The target is immunity protein 53 of a polymorphic toxin system, from Arcicella.

Target sequence: MKLYNMKESKKIQVTVIGYLGNEPSEWIKCTFKDYYGNSWDITIKDCDISGSWERQEVQFPVIGYLHGHVINQIKENRETIFEFDADISGSRKLNGEIISETVFMISEKNILS

Starting minibinder: NSELSEEDERIIQLAILNTMKGQLRKLQAQHKKGEVDEEFIEKVLKHLEDAKPHFEGHPELQENYQIVEGAIEEVLNQ

Co-folded model of the target and the binder:
Amino acid sequence: MKLYNMKESKKIQVTVIGYLGNEPSEWIKCTFKDYYGNSWDITIKDCDISGSWERQEVQFPVIGYLHGHVINQIKENRETIFEFDADISGSRKLNGEIISETVFMISEKNILS
Amino acid sequence: NSELSEEDERIIQLAILNTMKGQLRKLQAQHKKGEVDEEFIEKVLKHLEDAKPHFEGHPELQENYQIVEGAIEEVLNQ
């Protein structure tokens, strides 16, 4: 098992799709897909996600970045897949239930510095 | 924001709680290794302070918040 530098922050690209409520606020909705094609939803304060936009002038969708750390890797289908331990949880619906995780399986090519 | 719906408030509360649980797991793993990540600890403490108002007046989730907050503080005081 390889040990990764837990102090080196990494990020993944997410799509910022709008505000949580009906009016501009600090709470935004984001989405991304993991290696397996699952779509994850993130509700986060705009100050906790990186990107370049202004609250009053933004036209969704825009690109943002979710920060975290790589904590492990595996090989699957001749690809390197990282366990990305995100700073903020994501959620999705699975079999009628809402599940939440902070660790996501992300292709090596989609992990950014 | 007083204009958020009850559903939206619950979404925020659950996002915060699940993030706190992840932070606790990271702190526990670091503690077992004898590691200290001061930048991460500062982020956790800021997140705890920012989170507290979202649970006041919501007894169902407030208990869960207090349990996780207490566990985080216990790890940090070791």

Every structure and outcome described here is predicted, and nothing rests on a binding measurement.

The first step puts isoleucine in place of the binder's Arg25 and glutamate in place of Asp37. Arg25, on helix 1, only brushes target Thr102, and Asp37 sits in a loop with no steady partner. Predicted binding is weaker, so the starting design remains the parent. The variant cannot be placed on the target with confidence, and neither edit can be singled out.

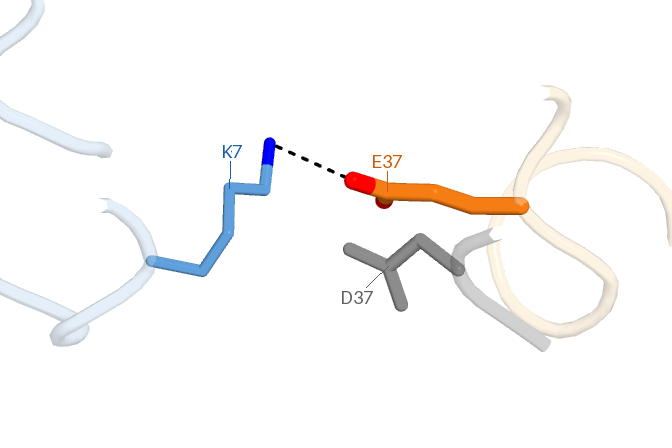
Glutamate (orange) in place of Asp37 (gray), with target Lys7 in blue. These views use one predicted model apiece and draw its polar contacts as dashes; a bond that most other predictions lack is treated as absent in the text.

Next comes histidine in place of Ile11, a helix 1 residue resting against target Leu20 and Thr43. The edit is computed to be unfavorable. No reliable pose emerges, but a polar ring is plausibly a poorer match than an aliphatic side chain for a leucine and a threonine methyl group.

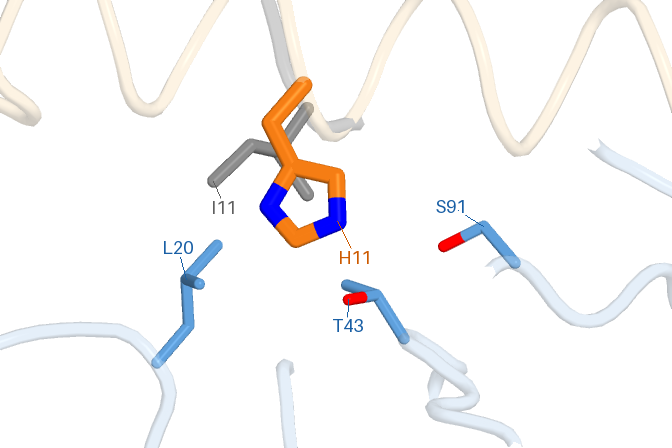
Histidine in place of Ile11, overlaid on the parent's pose, with target Leu20, Thr43 and Ser91.

One turn along the helix, tyrosine goes in place of Ala15, whose backbone hydrogen-bonds to target Ser89. Predicted affinity falls, and the pose becomes uncertain. With the helix backbone this close to the target, there may be no room for a large ring.

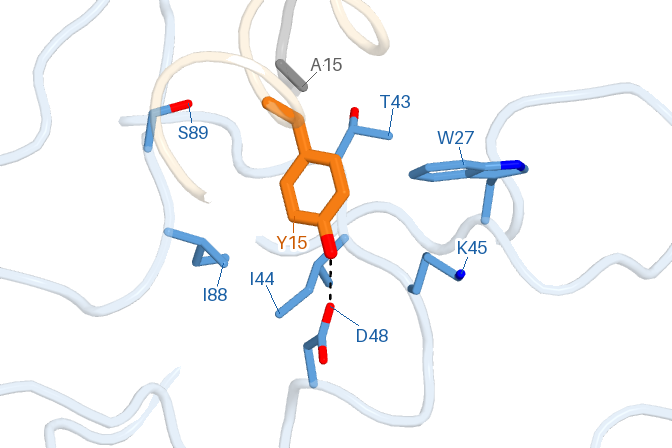
Tyrosine in place of Ala15, with target residues including Trp27, Thr43, Ile88 and Ser89.

The following step combines methionine in place of Asp8, tyrosine in place of Ile11 and glutamine in place of Asp37. Asp8 and Ile11 both lie against target Leu20, Ile11 also meets target Thr43, and Asp37 has no lasting contact. The result is a predicted loss. There is no dependable pose to inspect, though enlarging two neighboring side chains could crowd that patch.

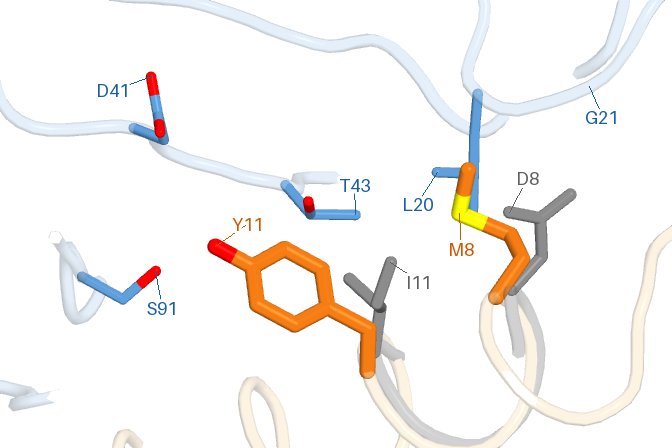
Tyrosine in place of Ile11 and methionine in place of Asp8, overlaid on the parent's pose, with target Leu20, Gly21 and Thr43.

Leucine in place of Asp8 is then tried alone, at the same helix 1 contact with target Leu20. This variant is a poorer predicted binder and has no well-defined pose. Pairing leucine with leucine looks natural, so the aspartate may offer something through its charge or compactness that the contacts do not reveal.

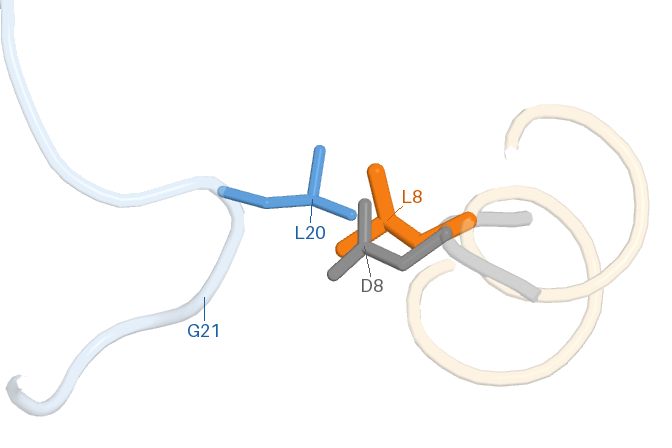
Leucine in place of Asp8, overlaid on the parent's pose, with target Leu20 and Gly21.

Still on the starting design, tyrosine goes in place of Leu4, serine in place of Ala15 and tyrosine in place of Phe40. Leu4, in the N-terminal loop, grazes target Gly21; Ala15 has its backbone bond to target Ser89; Phe40, on helix 2, makes no steady contact. Predicted affinity rises, and all three edits enter the parent.

The binder's Tyr4 lies against target Leu20, Ser25 and Trp27 and hydrogen-bonds to that serine. Ser15 keeps the backbone bond and adds a hydrogen bond to the backbone of target Thr43, while Tyr40 remains unengaged. The ring covering a partly hydrophobic patch and the small hydroxyl in a tight space are the likely contributors, in unknown shares.

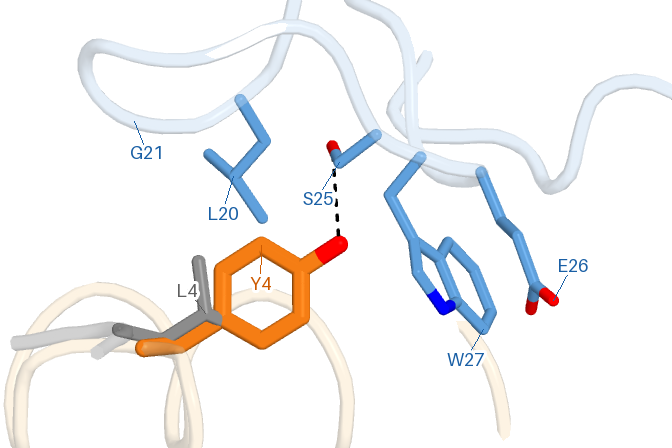
Tyrosine in place of Leu4, with target Leu20, Gly21, Ser25, Glu26 and Trp27.

The next edits are isoleucine in place of Tyr4, arginine in place of Asp8 and leucine in place of Ile12. All three old residues touch target Leu20, and Tyr4 and Ile12 also meet target Trp27. Predicted binding is much weaker, with no trustworthy pose. Removing the ring, reversing a charge and reshaping an aliphatic contact probably disrupt this cluster, but their effects cannot be separated.

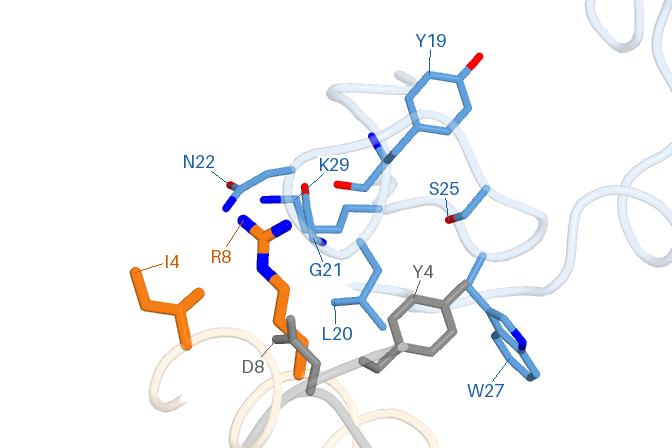
Isoleucine in place of Tyr4 and arginine in place of Asp8, overlaid on the parent's pose, with target Leu20, Gly21, Ser25 and Trp27.

Glycine in place of Asn18 changes a helix 1 residue that touches and hydrogen-bonds to target Ser100. The edit is computed to be favorable and is carried forward. Gly18 only skims target Ser89 and Thr102, but the binder's Arg25 gains a hydrogen bond to that threonine. Meanwhile Lys43 and His54 lose their packing against target Asp87 and Trp27, respectively. Glycine usually costs helix stability, so my inference is that removing the side chain lets the helix settle more comfortably on the target.

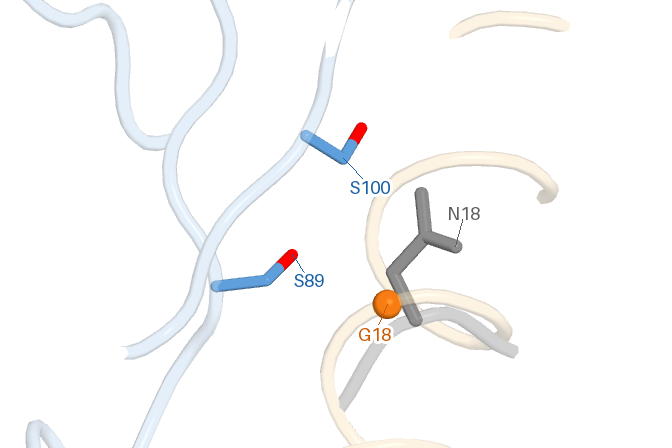
Glycine in place of Asn18, with target Ser89 and Ser100.

Phenylalanine now goes in place of Tyr4, together with leucine in place of Glu38. The tyrosine contacts target Leu20, Ser25 and Trp27, whereas Glu38, on helix 2, has no regular partner. This is a predicted gain, and the variant becomes the parent.

Phe4 keeps the packing without the hydrogen bond to target Ser25, suggesting that the ring matters more than that bond. Leu38 lightly touches the target's own Tyr4. The pose also shifts, bringing the binder's Asp50 against target Lys45 and near the like charge of target Asp48. Either edit could be responsible.

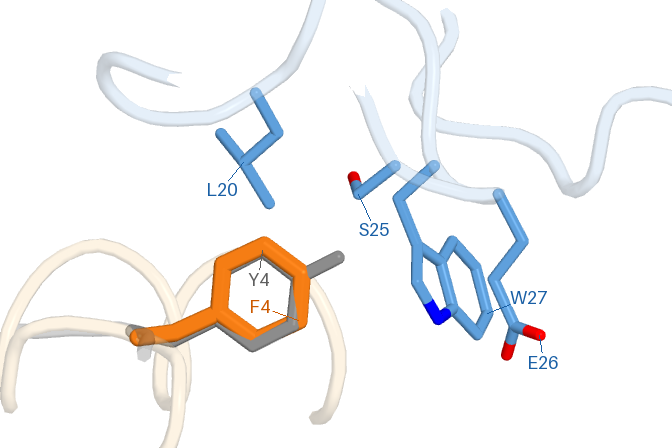
Phenylalanine in place of the binder's Tyr4, with target Leu20, Ser25, Glu26 and Trp27.

The next step has alanine in place of Ser15, isoleucine in place of Arg25 and isoleucine in place of Lys43. In this parent Ser15 bonds to the backbone of target Thr43, Arg25 forms a salt bridge with target Asp85 besides its bond to Thr102, and Lys43, on helix 2, pairs with target Asp87. Predicted affinity falls sharply.

Neither isoleucine holds a contact, and Ala15 has only a backbone bond to target Ser89. New packing of Leu14 against target Ile98 does not compensate. Withdrawing two positive charges from an acidic stretch is a likely cause, perhaps along with the lost hydroxyl.

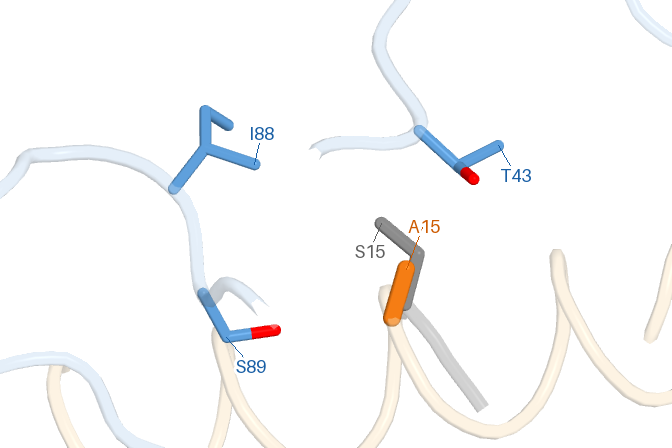
Alanine in place of Ser15, with target Thr43, Ile88 and Ser89.

Lysine in place of Arg25 is a single edit to the residue engaging target Asp85 and Thr102. Predicted binding is weaker. The lysine keeps neither interaction, so positive charge alone appears insufficient. Arginine's longer reach and branched set of hydrogen-bond donors probably let it serve both partners at once.

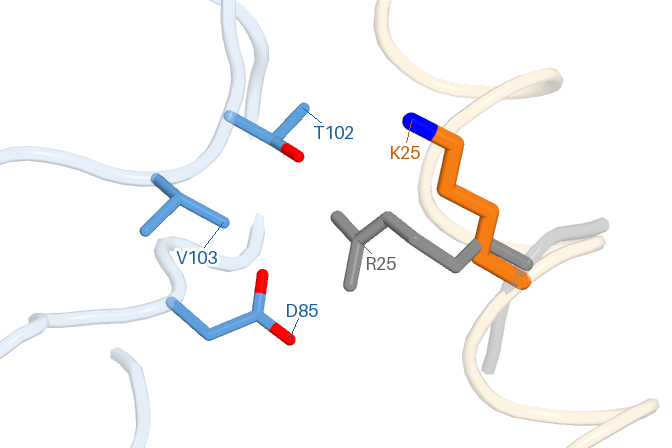
Lysine in place of Arg25, with target Asp85, Thr102 and Val103.

Then come methionine in place of Arg25, asparagine in place of Asp37 and tyrosine in place of Lys43. The two basic residues pair with target Asp85 and Asp87, and Asp37 just reaches target Tyr4 and Asn5. A large predicted loss follows. Met25 finds no stable partner, Asn37 stays marginal, and Tyr43 leans on target Asp87 without a charge to offer it. The missing salt bridges are again the likeliest explanation.

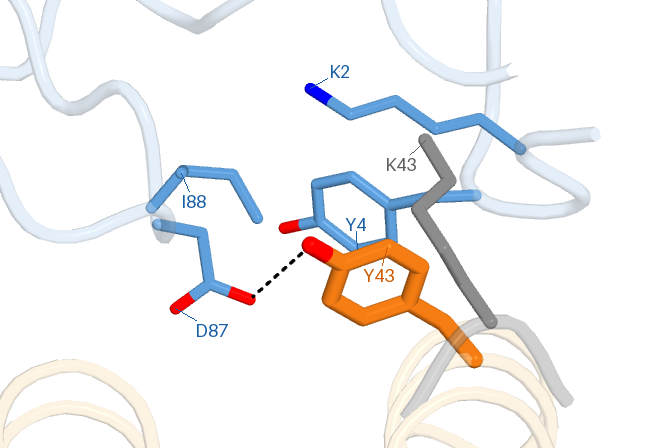
Tyrosine in place of Lys43, with target Lys2, Tyr4, Asp87 and Ile88.

Toward the N-terminus, methionine goes in place of Glu3, tyrosine in place of Phe4 and asparagine in place of Leu14. Glu3 and Leu14 make glancing contacts with target Ser25 and Ile98, respectively, and Phe4 covers target Leu20, Ser25 and Trp27. The variant is a better predicted binder and takes over as parent.

Met3 lies along target Glu23 and Glu26. Tyr4 contacts target Leu20, Gly21, Glu26 and Trp27, hydrogen-bonding to the glutamate and the tryptophan's backbone, and Asn14 bonds to target Ser100. On helix 2, Lys46 gains a salt bridge with target Asp46 and His54 a hydrogen bond to target Trp27. Ile11 leaves target Leu20, and Asp50 loses both a salt bridge with target Lys45 and its proximity to Asp48. Removing an acid near an acidic loop and adding polar bonds may both help; the step does not show that tyrosine alone beats phenylalanine.

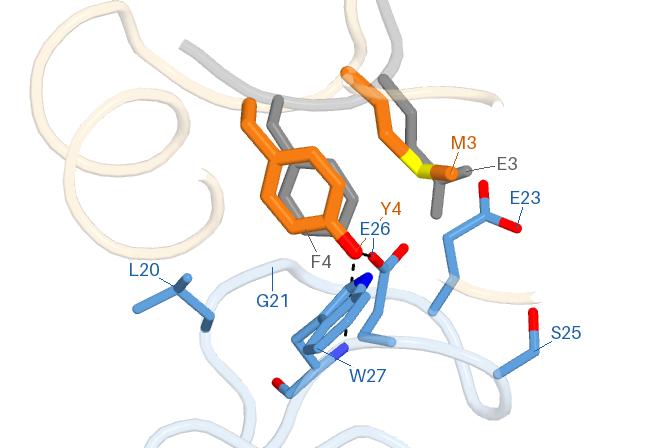
Tyrosine in place of Phe4 and methionine in place of Glu3, with target Leu20, Glu23, Glu26 and Trp27.

Alanine in place of Asn14 is next paired with leucine in place of Ile16. The asparagine bonds to target Ser100, and the isoleucine rests on target Trp27. Together they are computed to be unfavorable. Leu16 still meets the tryptophan, but Ala14 cannot make the side-chain hydrogen bond. The binder's Met3 also loses its packing on target Glu26, and Tyr4 its bond to that residue, so the cost may be spread along the interface.

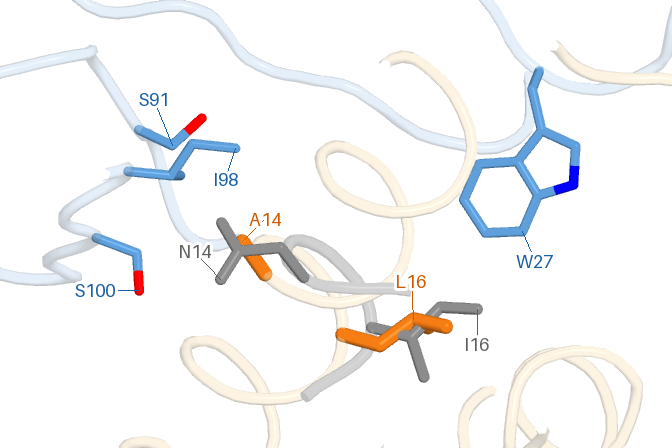
Alanine in place of Asn14 and leucine in place of Ile16, with target Trp27, Ser91, Ile98 and Ser100.

Another step puts glycine in place of Tyr4, glutamate in place of Lys26 and glutamine in place of His54. Tyr4 and His54 both engage target Trp27, while Lys26, on helix 1, pairs with target Asp85 and bonds to the backbone of Ala86. Predicted binding is far weaker. The pose shifts, and Gly4 and Gln54 hold no contacts. The new glutamate finds target Lys7 but sits close to target Asp85. Lost aromatic packing and charge repulsion probably add together.

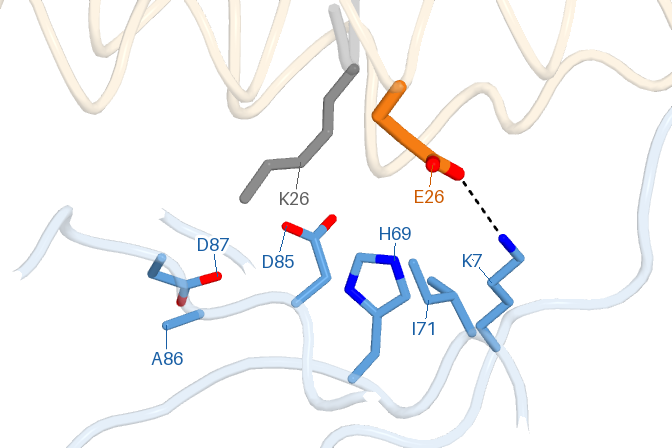
Glutamate in place of Lys26, with target Lys7, Asp85, Ala86 and Asp87.

Serine in place of Asn1, alanine in place of Ser15 and glutamine in place of Ile67 follow. Of the old residues only Ser15 has a steady partner, the backbone of target Thr43. Predicted affinity falls. Ala15 gives up that bond and shows a backbone bond to target Ser89, while the N-terminal loop loosens around target Glu26. The lost hydroxyl is the natural suspect, although the other edits, still without contacts, could act indirectly, for instance through the stability of helix 3 at position 67.

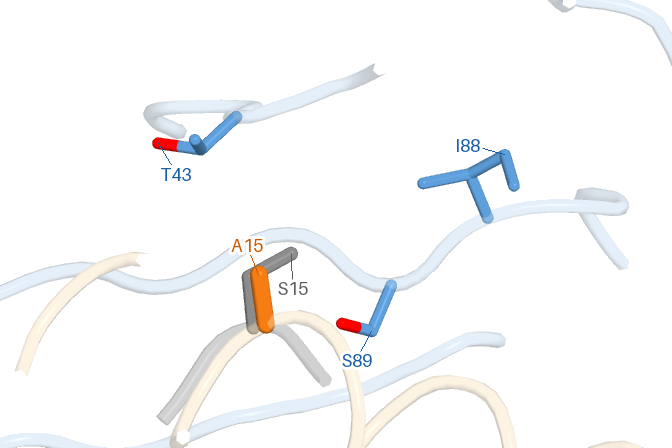
Alanine in place of Ser15, shown with target Thr43, Ile88 and Ser89.

Leucine then goes in place of Tyr4, glutamine in place of Arg25 and arginine in place of Lys43. The old residues engage, in turn, the target's Leu20 to Trp27 loop, its Asp85 and Thr102, and its Asp87. The combination gives a predicted loss. In a shifted pose Arg43 preserves the salt bridge, but Leu4 only grazes the loop and Gln25 has no firm contact. The binder's Asn14 and Lys26 lose hydrogen bonds too. The edits at 4 and 25 look more costly than the exchange of bases.

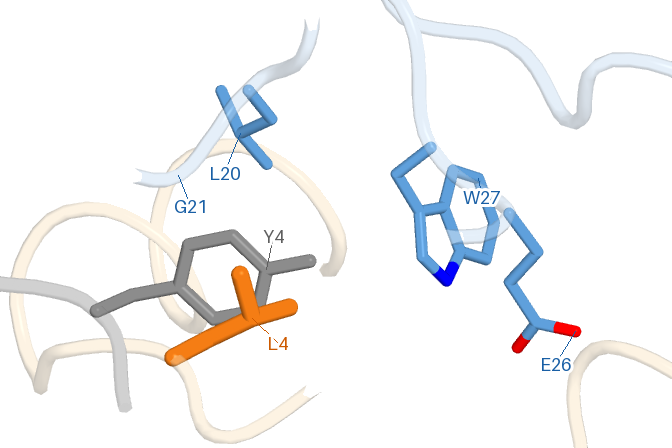
Leucine in place of the binder's Tyr4, with target Leu20, Gly21, Glu26 and Trp27.

Within helix 1, the next edits are glutamate in place of Ser15, valine in place of Ile16 and glycine in place of Arg25. Ser15 bonds to target Thr43, Ile16 touches target Trp27, and Arg25 holds target Asp85 and Thr102. This is a much poorer predicted binder. It adopts a different pose, in which Glu15 contacts target Leu20 and Thr43 and pairs with target Arg92, while Val16 and Gly25 are disengaged. The glutamate may be too large for the original seat, and its new bonds apparently do not repay what is lost.

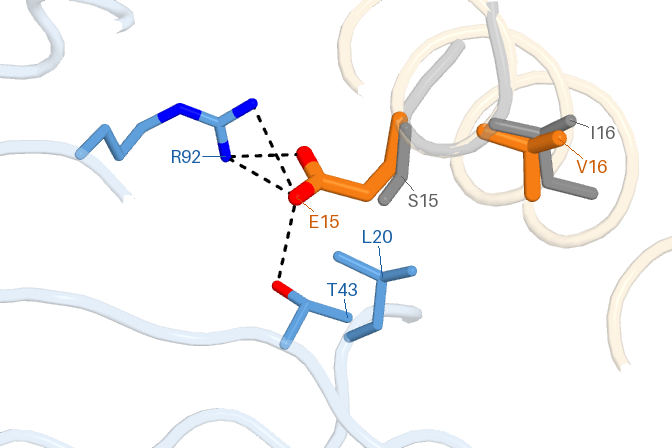
Glutamate in place of Ser15 and valine in place of Ile16, with the parent overlaid on the variant's pose beside target Leu20, Thr43 and Arg92.

Leucine in place of Asn14 comes with phenylalanine in place of Lys26 and proline in place of Glu35. Asn14 bonds to target Ser100, Lys26 engages target Asp85 and Ala86, and Glu35 is a loop residue without a steady contact. The set is computed to be unfavorable. Leu14 brushes target Ser91 and Ile98, Phe26 rests on target Met6, and Pro35 stays uninvolved. Contacts rearrange elsewhere too, but the simplest reading is that hydrophobic contacts substitute poorly for the polar bonds at 14 and 26.

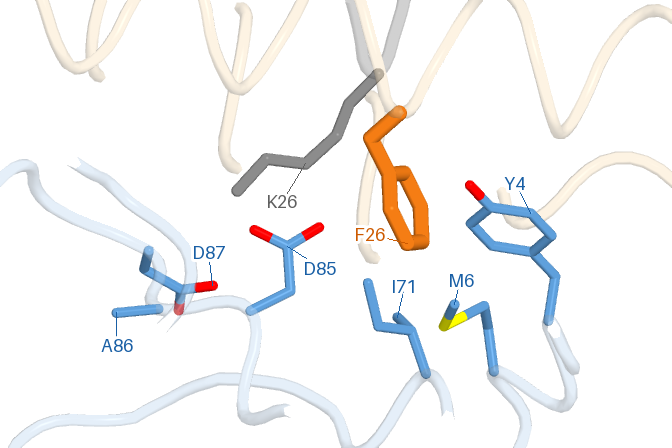
Phenylalanine in place of Lys26, with target Met6, Asp85, Ala86 and Asp87.

The best design overall is the parent that acquired Met3, Tyr4 and Asn14, and it also carries Ser15, Gly18, Leu38 and Tyr40 from earlier steps. Its predicted binding is far stronger than that of the starting design, and its interface is modelled with confidence.

Final sequence: NSMYSEEDERIIQNSILGTMKGQLRKLQAQHKKGEVDLEYIEKVLKHLEDAKPHFEGHPELQENYQIVEGAIEEVLNQ

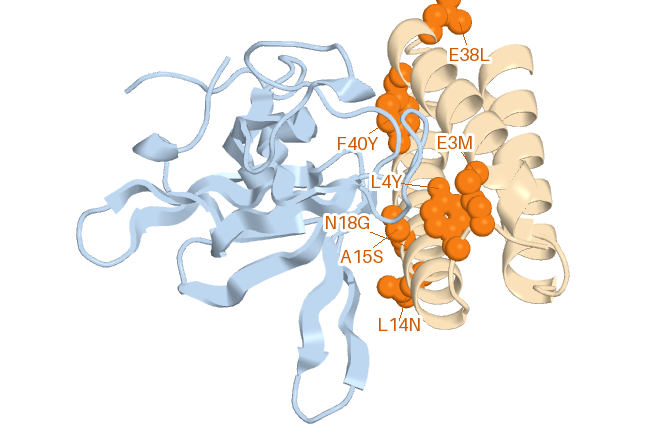
The final complex, with the target in pale blue, the binder in pale orange and the side chains that differ from the start as orange spheres.

The predictions favor a binder that covers the target's Leu20 and Trp27 with an aromatic ring at position 4, either tyrosine or phenylalanine, supported by Ile12, Ile16 and His54. Beside these, they favor keeping Asp8 and Ile11, since leucine at 8 and histidine at 11 each lower predicted affinity on their own. An uncharged Met3 appears to suit the neighboring target glutamates, though it is never tested alone.

Along the middle of helix 1, the preference is for small or polar residues: serine at 15 for the backbone of target Thr43, glycine at 18, and asparagine at 14 for target Ser100, with the unedited Thr19 against target Ile88 and Ser89. Of these edits, only the glycine has its benefit isolated.

The target's acidic residues call for positive partners: arginine specifically at 25 and lysine at 26 for Asp85, a basic side chain at 43 for Asp87, and lysine at 46 for Asp46. The things to avoid, judged largely from combined edits, are bulk at 15, a non-aromatic residue at 4, and neutral or acidic replacements for the basic residues facing target Asp85 and Asp87.